# Substitutions in a minibinder against a bacterial restriction endonuclease

The target was a bacterial restriction endonuclease.

Target sequence: MGSADLDPIDLLVEVIKDHTPESIWTDSPFAGYRLVGNTNRGEIGEDFIRRYLKQARISVGNGSRVTPTDLWIAGVQFEVKTASLGANGTFQFNHVRLDKQYRYLLCLGICPHSIVFSAWRKGALSEGEAGTLVRMAEGQSTTHKLTKKLADMKPIEELPRWIHDEIVDRA

Starting binder sequence: GLSPDEEAREEAFLLSNLLSAFSRYRRAEARAKASGSDEDEDEHQEALEITQYWLERVMRFRRR

Backbone model:
């Protein structure tokens, strides 16, 4: 007997709360993003990348509206994947396709109070340098899941320099 | 201000979503524990996060 009497609705809500792990998204400006459907999350992530890099004066070409994987950064084709930080401290980047035509994979991570990224040349994915790719869904799927810990991601503010160093200077 | 009827309807909407989300979360948790598969764990995490959202919405509404 620890607390003052609650009305039945408040008591039931308290019971549900006690059986629900606490959210890492409390007070996050991005909490609403988590309710956006998967297709829309991807489009938001790509549009964010496009606008952010344009602010940094990096050339970004629009891909086809039918294939969001046609984002062209500094003249090079990128595949963009977006995920939110899970309660277990990892990002699950789903449906990574090695059979699609792109030079780099850009993984955008949305955290409660920050934005992070990881980016890899496609060959590095095949060689396992980005981490182990796990084949998803049995049967009809040829897609993979890439799991990344938050600690393995870089702050989004480093992305323009990464592009400059890895794409522009190496061209 | 919401009228009393509007408040009752909003409360019912919020509670319905919370209860539905919590039910989904508990089923997903049980399924993930039983199967151990990555697909079931992904659903478990999504359902948990939706439950957390509706819980916060209900608590904010009740605190008003």
């Amino acid at each position: 007997m620890g607390s003052a009497d609650l009305d039945p609705i408040d008591l039931l809500v308290e019971v549900i709360k006690d059986h629900t792990p606490e959210s890492i998204w409390t007070d996050s400006p991005f909490a609403g993003y988590r309710l956006v459907g998967n297709t829309n999350r991807g489009e938001i992530g790509e549009d964010f990348i496009r606008r952010y890099l344009k602010q940094a004066r990096i050339s970004v070409g629009n891909g086809s509206r039918v294939t969001p994987t046609d984002l062209w950064i500094a003249g090079v084709q990128f595949e963009v994947k977006t995920a939110s930080l899970g309660a277990n401290g990892t990002f699950q980047f789903n449906h990574v396709r090695l059979d699609k035509q792109y030079r780099y994979l850009l993984c955008l991570g949305i955290c409660p109070h920050s934005i992070v990224f990881s980016a890899w040349r496609k060959g590095a994915l095949s060689e396992g340098e980005a981490g182990t790719l796990v084949r998803m869904a049995e049967g009809q799927s040829t897609t993979h899941k890439l799991t990344k810990k938050l600690a393995d991601m870089k702050p989004i503010e480093e992305l323009p320099r990464w592009i400059h160093d890895e794409i522009v200077d190496r061209a | 201000g919401l009228s009393p009827d509007e408040e009752a309807r909003e409360e019912a909407f919020l509670l319905s979503n919370l209860l539905s989300a919590f039910s989904r979360y508990r089923r997903a948790e049980a399924r993930a524990k039983a199967s151990g598969s990555d697909e079931d764990e992904d659903e478990h995490q999504e359902a948990l996060e939706i439950t957390q959202y509706w819980l916060e919405r209900v608590m904010r509404f009740r605190r008003r």

All structures and binding effects described here were predicted by computation, not measured.

## Round 1: M59I

M59, on the binder's second helix, rested against target K17. Replacing it with isoleucine left predicted binding about the same, and the starting design remained the current lead. I59 only grazed target V13 and K17, suggesting that the methionine contact contributed little.

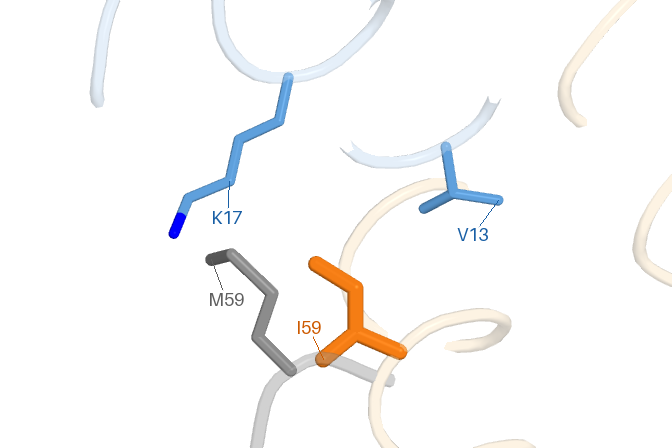
M59I near target V13 and K17, with the old side chain gray, the new one orange and target residues blue. The close-ups each come from a single predicted structure, whose polar contacts are dashed; the description keeps to bonds found in a majority of the models.

## Round 2: L55D

Aspartate replaced L55, which lay against target K17 and T20 from helix 2. The modelled interaction became far weaker. No reliable pose emerged, although placing a charge where leucine had packed was a plausible cause.

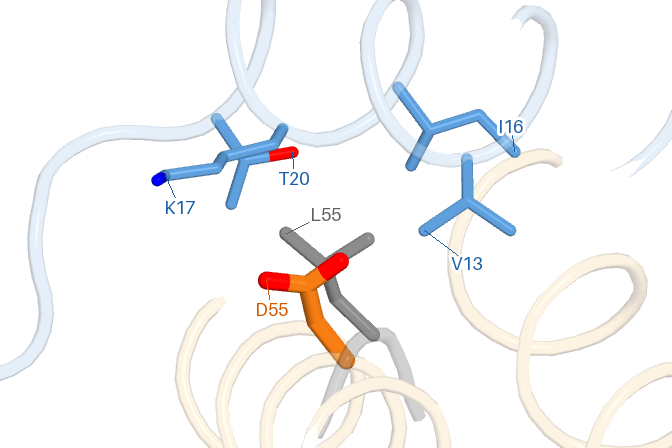
L55D with target V13, I16, K17 and T20.

## Round 3: E49D

E49D shortened a helix 2 side chain that formed a salt bridge with target R34. Predicted binding hardly changed, and the substitution was not kept. D49 preserved both the packing and the salt bridge, so either acid apparently could reach the arginine.

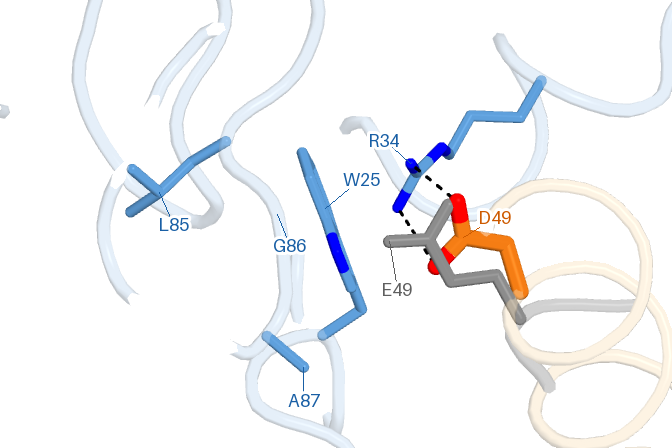
E49D with target W25, R34 and L85.

## Round 4: D42E + I50K

On helix 2, D42 had formed a salt bridge with target K145, while I50 had no stable target contact. The double substitution was predicted to bind more tightly and became the current lead. E42 hydrogen-bonded to target N94 and H95, K50 lay against target L35, and binder E49 gained a salt bridge to target R41. Longer side chains probably brought new partners within reach, but this round did not separate their contributions.

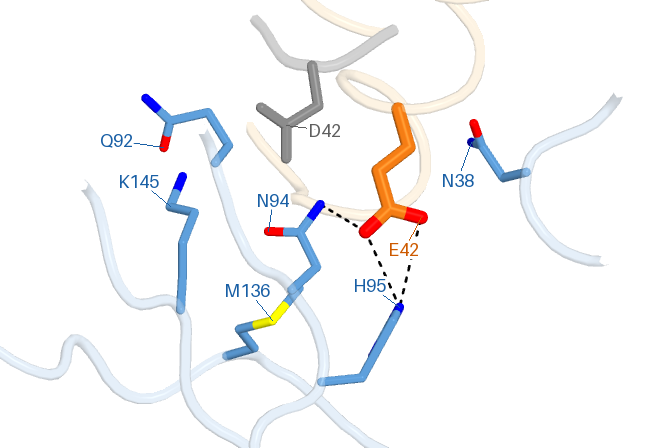
D42E with target N94, H95 and K145.

## Round 5: K50P

Proline took the place of binder K50, which contacted target L35. This variant was predicted to bind more weakly. P50 made no lasting contact, and the links from binder E42 to target N94 and binder E49 to target R41 lost their hydrogen bond and salt bridge, respectively. Proline lacks a backbone amide hydrogen and may have distorted helix 2.

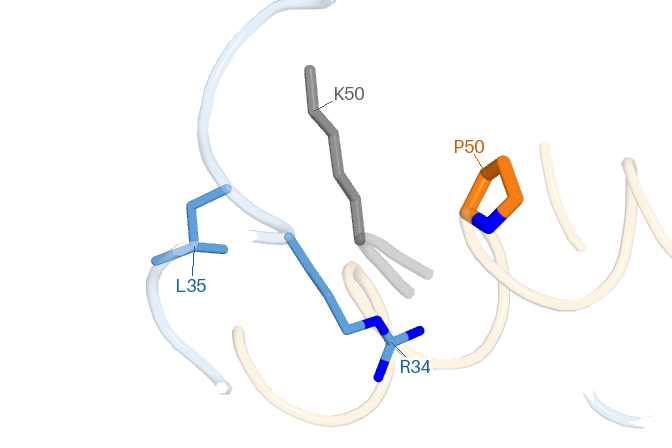
K50P beside target R34 and L35.

## Round 6: E29K

E29K reversed the charge of a helix 1 residue with no persistent target contact. The modelled interaction grew stronger, and K29 was carried forward. It also stayed clear of the target, but binder D38 gained a hydrogen bond to the target A137 backbone, while binder E42 and Y53 settled against target H95 and G32, respectively. The benefit was presumably indirect, perhaps electrostatic.

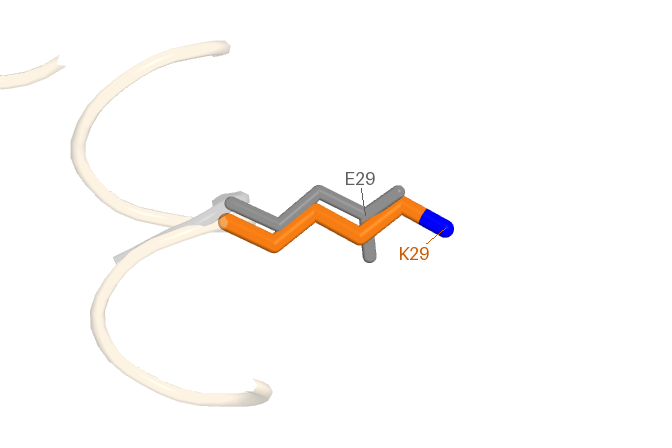
E29K, with no target residue near enough to show.

## Round 7: E42D + K50V

Binder E42 had hydrogen-bonded to target N94 and H95, and K50 had touched target L35. With both replaced, the design was predicted to bind far more weakly. D42 returned to target K145, V50 found no steady partner, and binder D38 and Q52 lost hydrogen bonds to the target backbone at A137 and E22. This echoed round 4 in suggesting that reach mattered, although valine's low helix propensity may also have contributed.

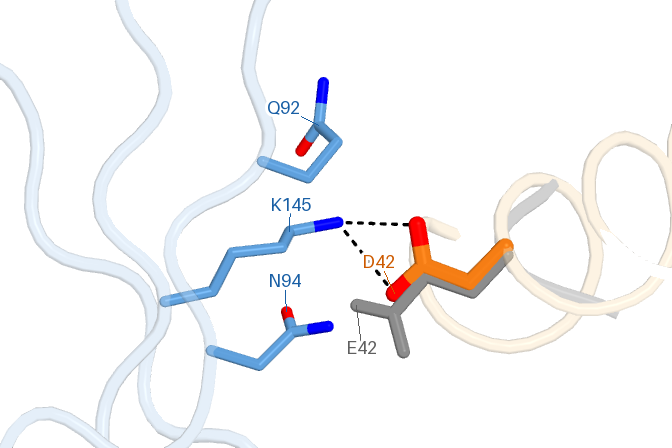
E42D near target Q92, N94 and K145, with the old binder overlaid on the new pose.

## Round 8: E46N

E46, on helix 2, only brushed target G37 and N38. Changing it to asparagine made the modelled interaction weaker. Both N46 and binder E42 gained hydrogen bonds to target N38, but E42 no longer packed against target H95. The new bonds possibly failed to offset the lost packing or negative charge.

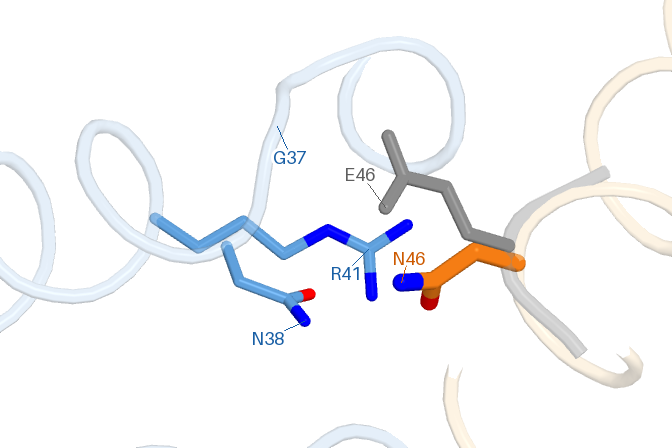
E46N with target G37, N38 and R41.

## Round 9: L55E

Glutamate replaced binder L55 at its contact with target K17 and T20. Predicted binding was much weaker. E55 still touched both and hydrogen-bonded to T20, but binder Q52 lost its bond to target E22, and binder Y53 lost contact with target G32 and R34. Together with L55D, this suggested that the site preferred a hydrophobic side chain to an acid, despite the nearby lysine.

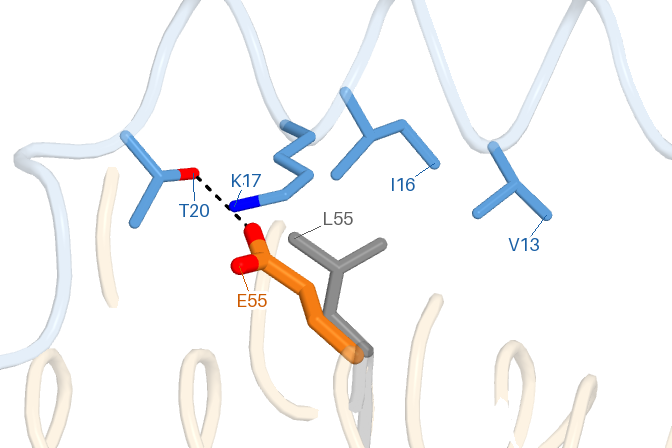
L55E with target V13, I16, K17 and T20.

## Round 10: E39D

E39D shortened an acid near the start of helix 2 that had skimmed target A137. The variant was predicted to bind more tightly and became the current lead. D39 hydrogen-bonded to target H95 and lay against target E138. The shorter side chain may have fitted well enough to outweigh repulsion from that glutamate.

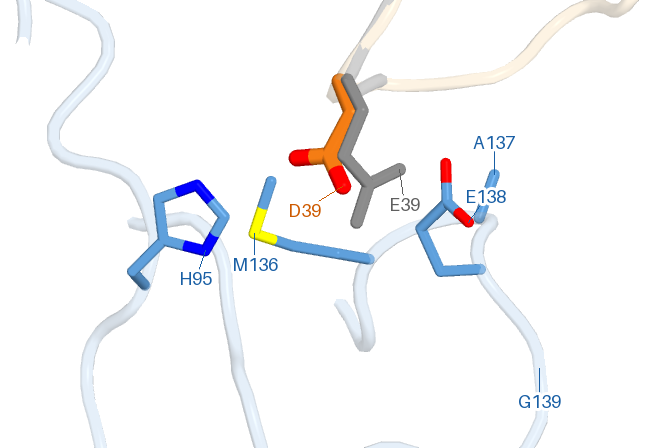
E39D with target H95, A137 and E138.

## Round 11: E56D + R60Q

On helix 2, E56 had hydrogen-bonded to target T26 and paired with target R34, while R60 scarcely reached T26. The substitutions left the modelled interaction essentially unchanged and were not retained. D56 held T26 without the salt bridge, Q60 remained peripheral, and binder Q52 gained a hydrogen bond to R34. That gain may have offset the losses, which included the bond from binder D39 to target H95.

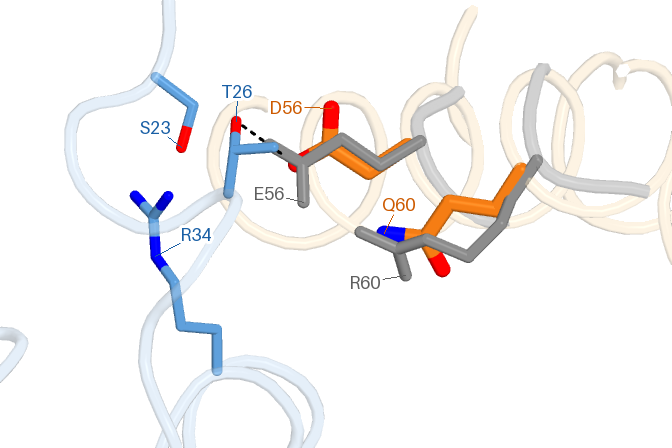
E56D + R60Q with target S23, T26 and R34.

## Round 12: D38Y + R62H

At opposite ends of helix 2, D38 had engaged target M136, A137 and K145, while R62 had touched target I9 and formed salt bridges with D7 and D10. The modelled interaction weakened sharply. The pose shifted, Y38 lay against target N88 and Q92, H62 made only a hydrogen bond to D10, and binder D39 left target H95. Losing charge pairs at both ends probably unseated the helix, though neither substitution was tested alone.

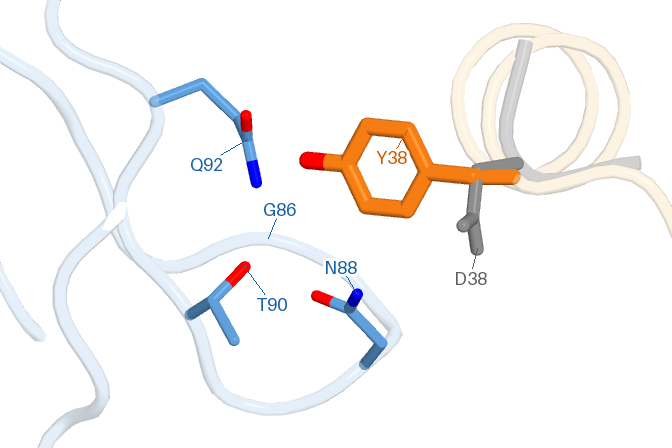
D38Y near target N88 and Q92, with the old binder overlaid on the new pose.

## Round 13: F22V + Y25N

On helix 1, F22 had rested on target I16 and H19, while Y25 lightly touched target H19 and P21. Replacing both aromatics gave a design predicted to bind more weakly. V22 reached only I16, and N25 had no stable contact. The smaller side chains probably covered this patch less fully, with their separate effects unresolved.

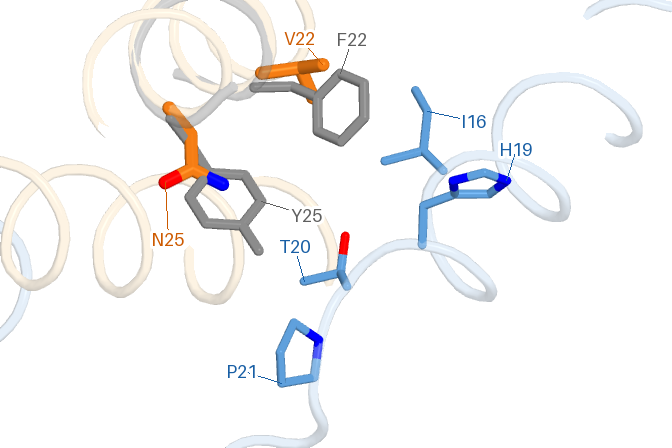
F22V + Y25N with target I16, H19 and P21.

## Round 14: L19M + E49A

L19, on helix 1, had grazed target L12 and I16, while binder E49 lay against target R34 and paired with R41. Together the substitutions weakened predicted binding. M19 packed more fully against L12 and I16, whereas A49 kept the R34 contact without the R41 salt bridge. Losing the acid may have outweighed the added packing, although binder D39 also lost its bond to target H95.

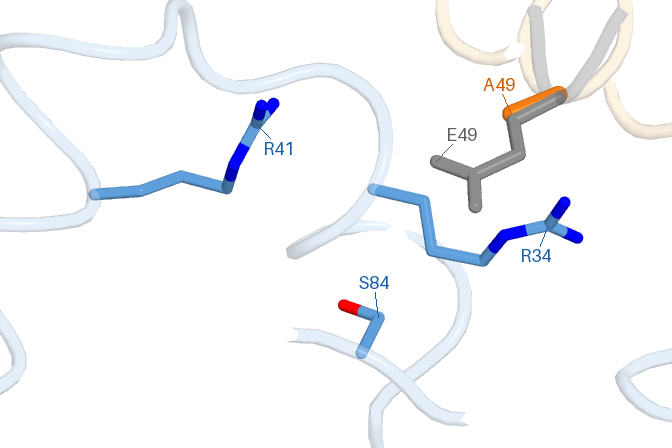
E49A with target R34, R41 and S84.

## Round 15: Q52E

Q52, midway along helix 2, touched target S23 and hydrogen-bonded to the backbone of target P21 and E22. With glutamate there, the binder was predicted to bind far more weakly. E52 gained a hydrogen bond to S23 and a salt bridge with target R34, but the backbone bonds vanished, as did the bond from binder E56 to target T26. The likely reason was that an amide can donate hydrogen bonds to backbone carbonyls and a carboxylate cannot.

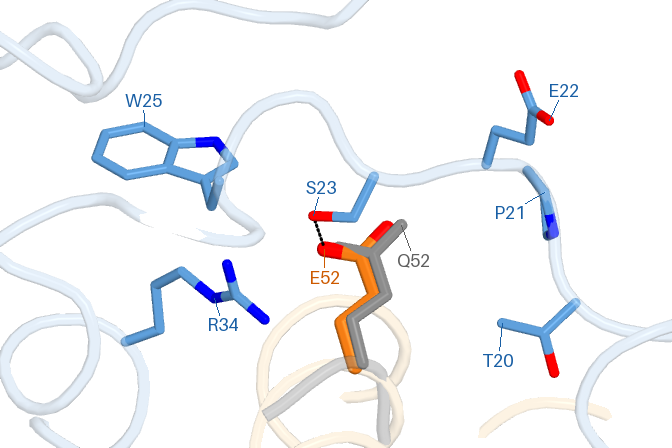
Q52E with target P21, E22, S23 and R34.

## Round 16: E56N

Asparagine replaced binder E56, the partner of target T26 and R34. The modelled interaction became much weaker. N56 made only glancing contact with T26, and binder D39 disengaged from target H95 and E138. Because the similarly sized aspartate was tolerated in round 11, the negative charge and T26 hydrogen bond seemed more important than length.

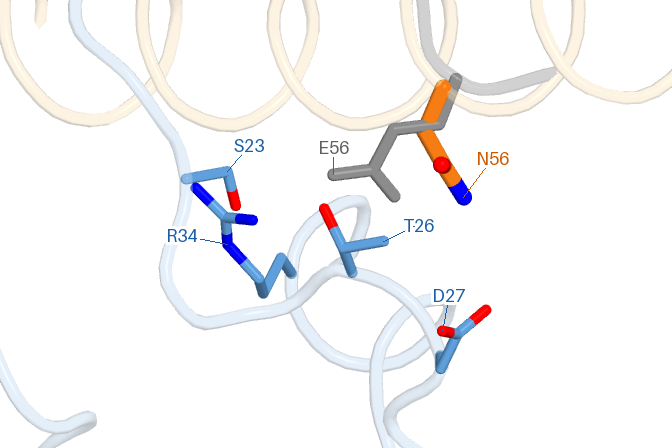
E56N with target T26, D27 and R34.

## Round 17: F22M

F22M exchanged the binder ring lying on target I16 and H19 for a flexible chain. Binding was predicted to be far weaker. M22 retained I16 but lost H19, while binder R60 gained a hydrogen bond to the target T26 backbone. As with valine, the missing ring contact was a likely cause, though the contacts did not explain the larger loss than in round 13.

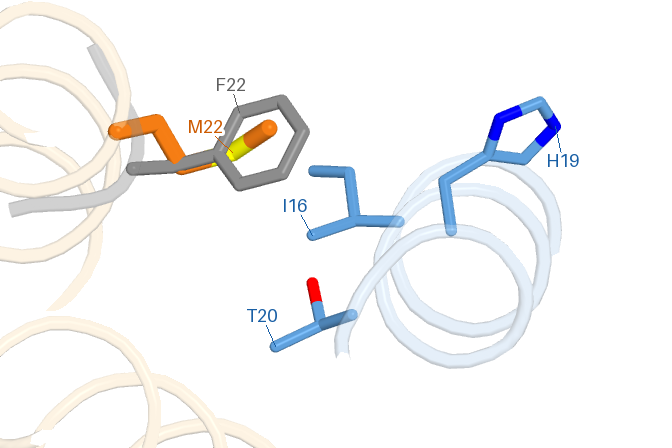
F22M with target I16, H19 and T20.

## Final design: E29K + E39D + D42E + I50K

The best design was the lead from round 10, which had a confidently modelled interface and was predicted to bind far more tightly than the starting binder.

Final binder sequence: GLSPDEEAREEAFLLSNLLSAFSRYRRAKARAKASGSDDDEEEHQEALEKTQYWLERVMRFRRR

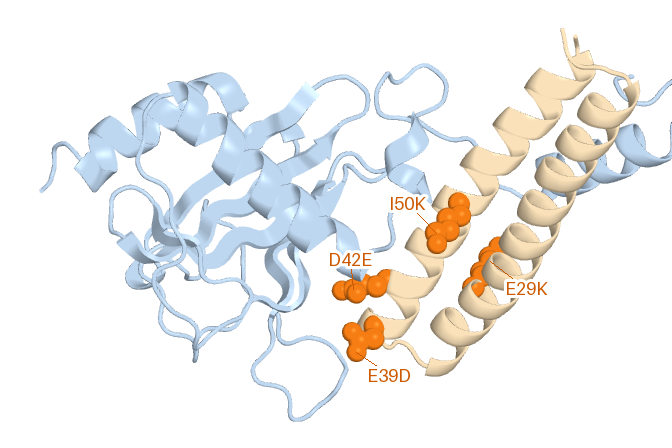
The final complex, with the target pale blue, the binder pale orange and the substituted side chains as orange spheres.

The predictions favored a binder that packed against the target's I9 to P21 stretch, particularly through aromatic F22 on target I16 and H19 and hydrophobic L55 on target K17 and T20. Along helix 2, they favored an amide at 52 for the target backbone, an acid at 56 for target T26, and probably an acid at 49 for target R34 and R41. Near target H95, a short acid was preferred at 39 and a longer one at 42, the latter tested only alongside changes at 50, where lysine reached target L35. Lysine at 29 helped without direct contact, and D38 and R62 appeared worth keeping as a pair.

The predictions disfavored acids at binder positions 52 and 55, asparagine at 46 or 56, proline at 50, and removal of the ring at 22. New hydrogen bonds or salt bridges did not reliably strengthen predicted binding when established contacts were lost in exchange.